Side-chain variants of a nanobody designed against a RelE/ParE family toxin

The target was a type II toxin-antitoxin system RelE/ParE family toxin.

Target sequence: MISIRWSRKASKQLNKIQKADKKQILEAVDTLSGFPYVLNVKALSNHKYDYRLRVGRYRILFNHIEKIHILSIEEVKKRDDNTY

Starting nanobody, numbered sequentially rather than by an antibody scheme: QVQLVESGGGLVQAGGSLRLSCAASGFTFSLGLMAWFRRAPGKEREFVAYISSSGKYIEYTDSVKGRFTISRDHAKNTVSLQMNSLRPEDTAVYYCAKNQIVGLIILVYWGQGTRVTVSA

Folding the sequences together gives this model.
Amino acid sequence: MISIRWSRKASKQLNKIQKADKKQILEAVDTLSGFPYVLNVKALSNHKYDYRLRVGRYRILFNHIEKIHILSIEEVKKRDDNTY
Amino acid sequence: QVQLVESGGGLVQAGGSLRLSCAASGFTFSLGLMAWFRRAPGKEREFVAYISSSGKYIEYTDSVKGRFTISRDHAKNTVSLQMNSLRPEDTAVYYCAKNQIVGLIILVYWGQGTRVTVSA
């Protein structure tokens, strides 16, 4: 299993989200400890971030920092915008 | 102190079954992903299965699908792996793993492992 860190930006974005959606996002992000054996993950090309995890109407943008064996959660965004 | 203790390993003939169990103690929360990994002689540790806190997310490595079943018991803070139709290639040390949230980090903890030997 791989360790996960929340960036300060992503943590602030998560705290603005409704309780029910936050709970779903947290359980789904928890499964990223099993990366790469995770459903709903897509590699991004020509993008600021390496991957996105889909959770309902939300996208969780994260990087895999291989040298220190962690996933860094960088943003939590809604699909309503030009999402990935 | 955080601790994971595996049990249920042993010697079994091919086609047989074993049930592994892992007891978690000292964790601040019973929540978090629990998983099984295995290390065969001379190989890297490989993913076997995981189960999320609610059981909503369950995944297996391809070679064990249909033969192994992961389950968890929140009251006992345990995860189990039912291994059926065992094959010689399932021979390995099996490790329990669990994550825990510590501030902005989700850390991973490992047990010491339990040995499974499947004879032809």

All structures and effects on binding described here were computed, not measured.

1. When introduced together into the starting binder, N99D and L104D were predicted to impair binding severely. In CDR3, N99 had hydrogen-bonded to target D30 and S33, while L104 had lain against target W6 and paired with its backbone. The variant could not be placed reliably. A carboxylate near D30 and another beside an aromatic ring were both plausible liabilities, but this round did not separate them.

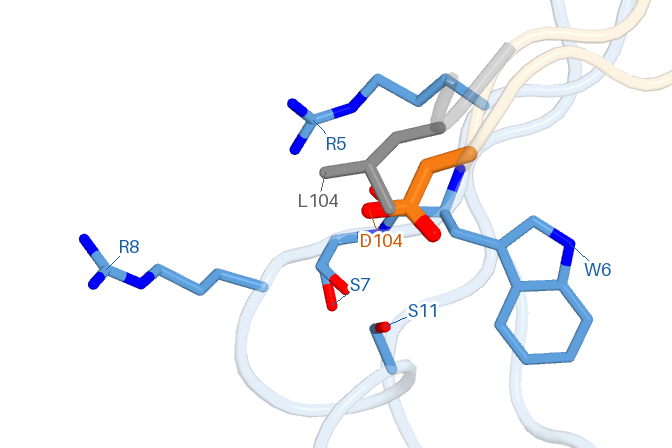
L104D, with the variant laid onto the earlier pose, showing the old side chain in gray, the new one in orange and target R5, W6, S7, R8 and S11 in blue. In every panel, a dashed line is a polar contact in that particular model; the description keeps to bonds found in a majority of the models.

2. After Y50E, the predicted affinity was far lower than that of the starting design, still the baseline. This CDR2 tyrosine had covered target T31 and G34 and hydrogen-bonded to the backbone of target Y37. No dependable pose emerged with glutamate, which presumably could not replace the broad ring or its hydroxyl donor.

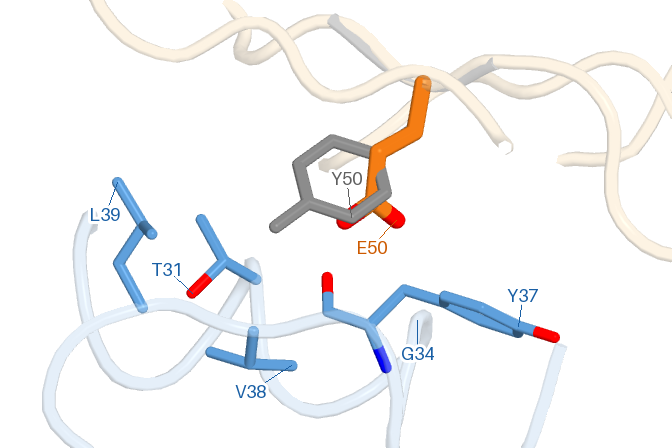
Y50E, laid onto the earlier pose, with target T31, G34, Y37, V38 and L39.

3. As far as modelled binding went, G32N was strongly detrimental. The CDR1 glycine had only grazed target D30, so its contacts did little to explain why the variant had no settled placement. The loop may have needed glycine's small size or backbone freedom.

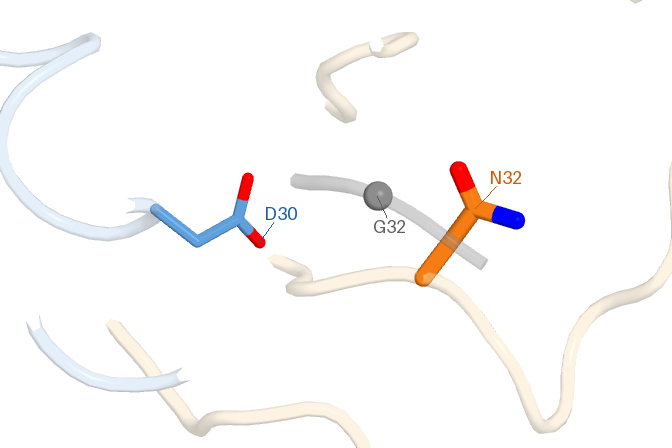
G32N beside target D30.

4. In terms of predicted binding, V108I made the binder far superior to the baseline. Valine at this CDR3 position had touched target M1, and isoleucine reached target I2 as well, although binder A97 lost its contact with M1. The extra carbon probably improved the fit against the hydrophobic N-terminus of the target. The swap was carried forward.

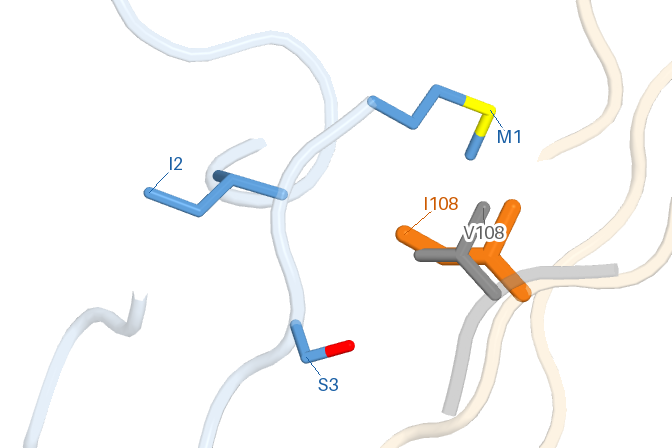
V108I with target M1, I2 and S3.

5. The swap L104F was predicted to give a much worse binder. Leucine had combined side-chain contact and backbone pairing with target W6, whereas the phenylalanine variant yielded no trustworthy complex. Hydrophobicity alone seemed insufficient here, perhaps because a rigid ring fitted poorly beside the tryptophan.

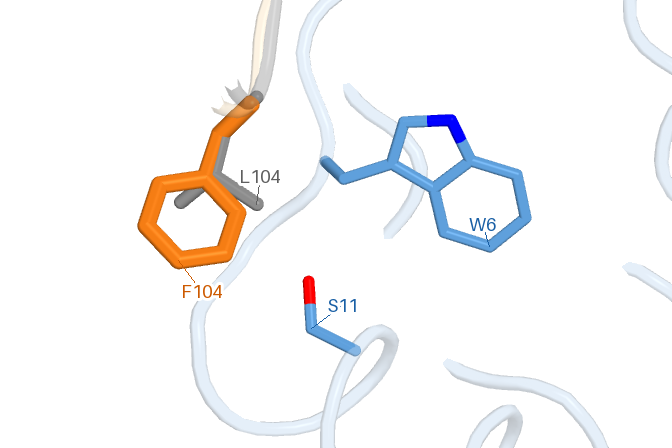
L104F with target W6 and S11.

6. Introduced together, Y50M and I108V greatly weakened computed binding. Binder Y50 had rested on target T31, G34 and Y37, and I108 on target M1 and I2; the new arrangement was uncertain. Returning to valine undid the favorable swap of round 4, while methionine could not reproduce the tyrosine's hydrogen bond to the Y37 backbone, so both may have contributed.

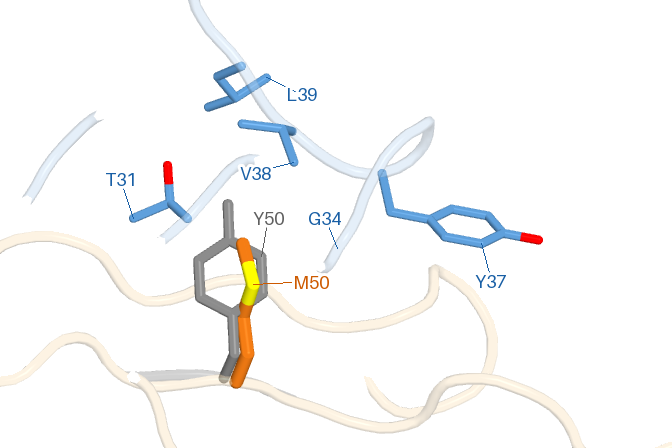
Y50M with target T31, G34, Y37, V38 and L39.

7. After I108F, the expected affinity was much lower. Isoleucine had fitted against target M1 and I2, but with phenylalanine the binder could not be positioned with confidence. Together with round 4, this suggested a site that rewarded a small increase in bulk but could not accommodate an aromatic ring.

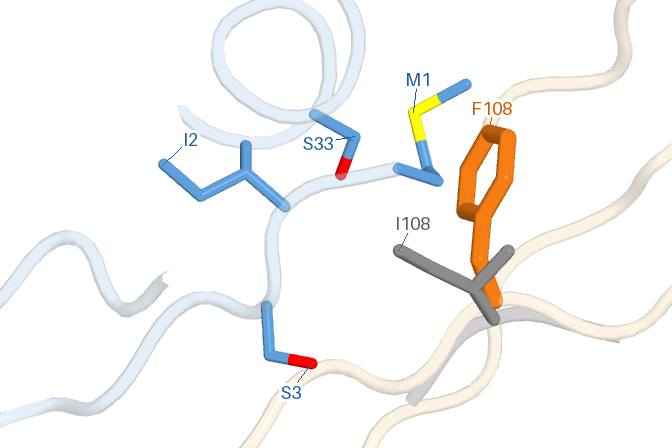
I108F with target M1, I2, S3 and S33.

8. For predicted binding, the pair Y50L and I108L was highly detrimental. Leucine at binder position 50 lacked the ring and hydroxyl that had engaged target T31, G34 and Y37. At position 108 it kept the volume of isoleucine but moved the branch point of the side chain that had met target M1 and I2. No reliable pose resulted, and neither swap was tested alone.

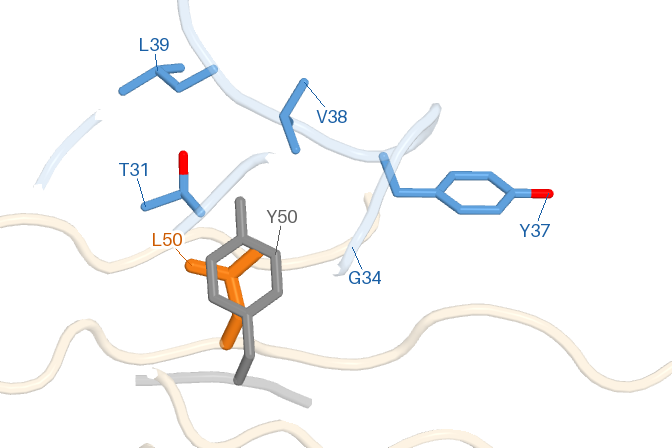
Y50L with target T31, G34, Y37, V38 and L39.

9. Y50D left the binder far inferior to the baseline in modelled binding, with no well-defined complex. Aspartate was probably too short and too polar to cover target T31, G34 and Y37. Every replacement of binder Y50, whether acidic or aliphatic, had removed both ring and hydroxyl, so their separate importance remained unknown.

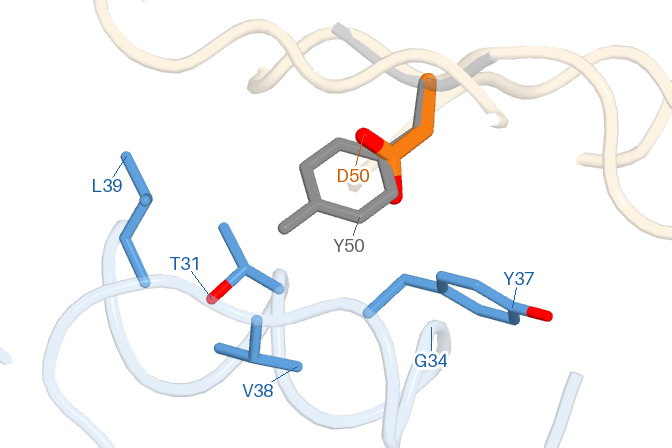
Y50D, laid onto the earlier pose, with target T31, G34, Y37, V38 and L39.

10. N99D on its own gave what was predicted to be a worse binder. Asparagine had hydrogen-bonded to target S33 and the backbone of target D30. Aspartate instead formed a salt bridge with target R5, in a different pose. Losing the amide donor and adding a charge near D30 may have disfavored the original arrangement, and the new ion pair apparently did not compensate.

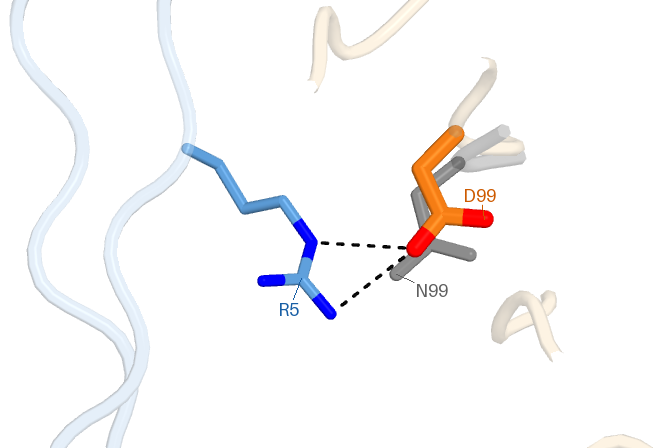
N99D with target R5, the old binder being laid onto the new pose.

11. When introduced into the baseline, I105D improved predicted binding. This CDR3 isoleucine had only brushed target I4 and R5, whereas aspartate lay against R5, formed a salt bridge with it and hydrogen-bonded to the backbone of target W6. Elsewhere, binder L33 and A35 gained contact with target M1, and L33 exchanged its packing against target D30 for a backbone hydrogen bond. Binder S53 lost its backbone hydrogen bond to target E27, and L104 its backbone pairing with W6. An acid beside the arginine plausibly outweighed these losses, and D105 joined I108 in the baseline.

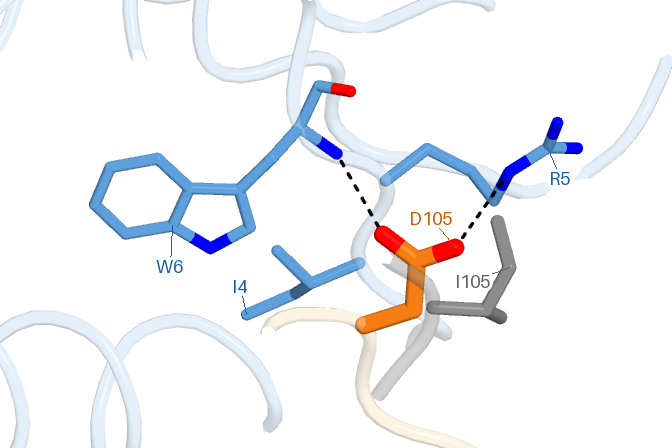
I105D with target I4, R5 and W6.

12. After L104M, the computed affinity was far lower. Like the leucine in the baseline, methionine touched target W6, S11 and L14 and hydrogen-bonded to W6 through its backbone. Only the contact between binder A35 and target M1 disappeared, so the contacts did not explain the size of the drop. The greater flexibility of methionine was one possible cost.

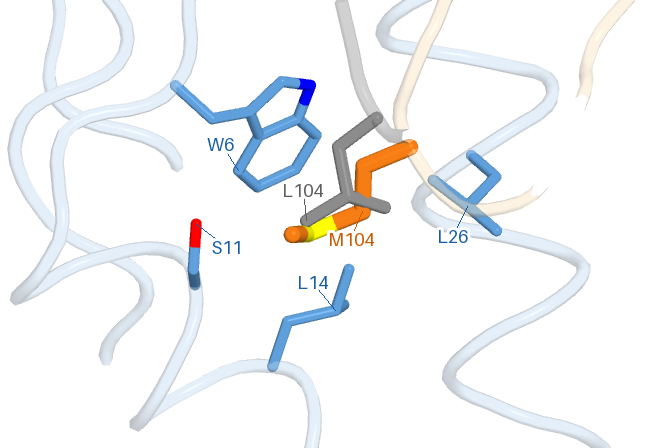
L104M with target W6, S11, L14 and L26.

13. As far as predicted binding went, G32D with D105L was very harmful. Leucine at binder position 105 could not keep the salt bridge to target R5, and aspartate at position 32 put an acid where glycine had skimmed target D30. The variant had no credible pose. Rounds 3 and 11 gave grounds to suspect each swap, without apportioning the loss.

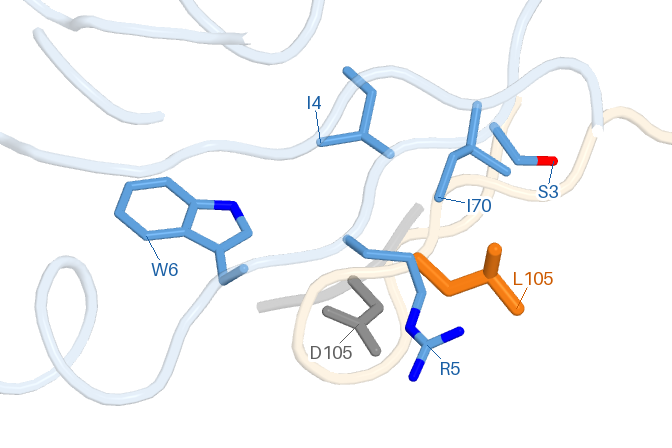
D105L, laid onto the earlier pose, with target S3, I4, R5, W6 and I70.

14. Y57W and L104F together made the binder far inferior to the baseline in expected affinity. In CDR2, Y57 had lain across target E27, A28 and T31, while binder L104 had met target W6, S11 and L14. The new contacts could not be assigned reliably. Since L104F alone had been damaging in round 5, it may have sufficed here, leaving the effect of Y57W unresolved.

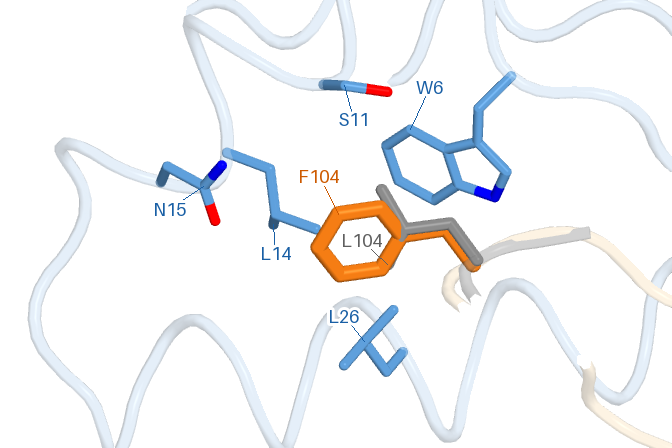
L104F with target W6, S11, L14, N15 and L26.

15. The combination of I101R and D105E was predicted to give a better binder. In CDR3, I101 had made no persistent target contact, whereas arginine rested against target L26, presumably through its long aliphatic stem. Glutamate at 105 gave up the salt bridge and hydrogen bond of aspartate and only grazed target I4 and R5. Binder S53 gained backbone and side-chain hydrogen bonds to target E27, and L33 returned from hydrogen bonding to packing against target D30. Binder A35 lost contact with target M1, and Y50 no longer lay against target Y37. The gain could not be credited to either swap alone, and both were carried forward.

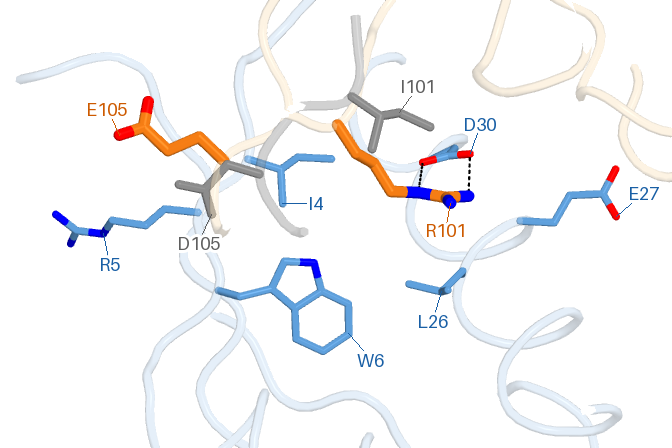
D105E and I101R with target I4, R5, W6, L26, E27 and D30.

16. When introduced into this baseline, R101W impaired modelled binding. Tryptophan kept the contact with target L26 and added one with target W6, so more contact did not mean a better result. Arginine may have suited the acidic surroundings of target E27 and D30, although it formed no salt bridge in the model.

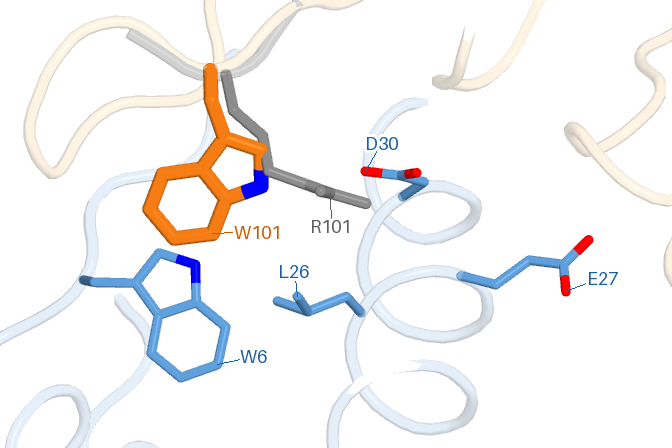
R101W with target W6, L26, E27 and D30.

17. After L33I and K56S, the predicted affinity was about the same. In CDR1, isoleucine touched target M1, D30 and T31 just as leucine had. In CDR2, serine lost the marginal contact of lysine with target E27, and binder S53 lost its backbone hydrogen bond to that residue. The pair appeared to be tolerated, but it was not retained.

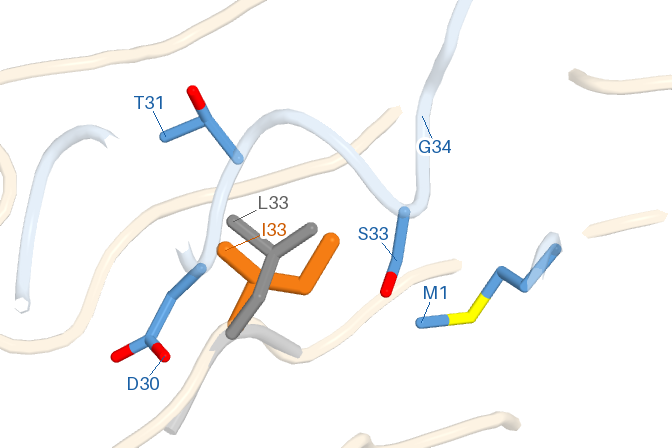
L33I with target M1, D30, T31, S33 and G34.

The best design overall was that of round 15. It differed from the start by I101R, I105E and V108I and was predicted to bind far better, with a confidently modelled interface.

Final sequence: QVQLVESGGGLVQAGGSLRLSCAASGFTFSLGLMAWFRRAPGKEREFVAYISSSGKYIEYTDSVKGRFTISRDHAKNTVSLQMNSLRPEDTAVYYCAKNQRVGLEILIYWGQGTRVTVSA

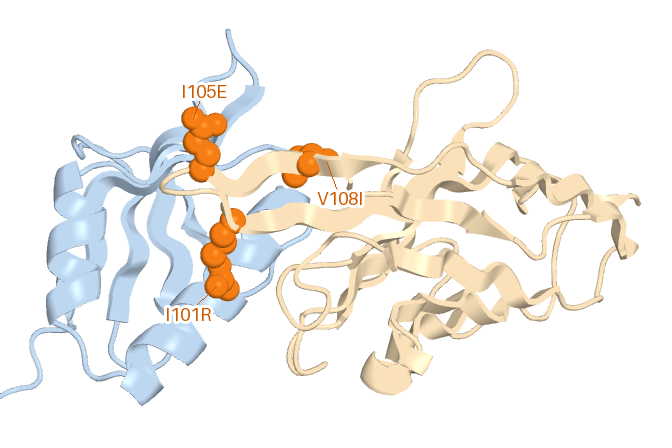
The whole final complex, with the target in pale blue, the binder in pale orange and the side chains that differ from the start as orange spheres.

Taken together, the predictions favored a binder that engaged both the target's N-terminal segment and its surface from L26 to L39. Along the first, binder L104 and I106 paired with the backbones of target W6 and I4, while I108 covered target M1, I2 and S3. Binder L33, F37, A97 and N99 also gathered around M1. Branched aliphatic side chains of a particular shape were preferred, with leucine best at position 104 and isoleucine at 108.

Along the second surface, the favored binder kept Y50 over target T31 and G34, hydrogen-bonded to the Y37 backbone, and the neutral amide of N99 at target D30 and S33. Binder S52, S53 and S54 hydrogen-bonded to target E27, and binder Y57, F47 and E59 added packing, though none of these was varied alone. Arginine was preferred to tryptophan at binder position 101. An acid at 105, near target R5, featured in the best designs, but a salt bridge there was not required.

The predictions argued against replacing binder G32 or Y50, against an acid at 99, against methionine at 104, and against aromatic rings at 104 or 108.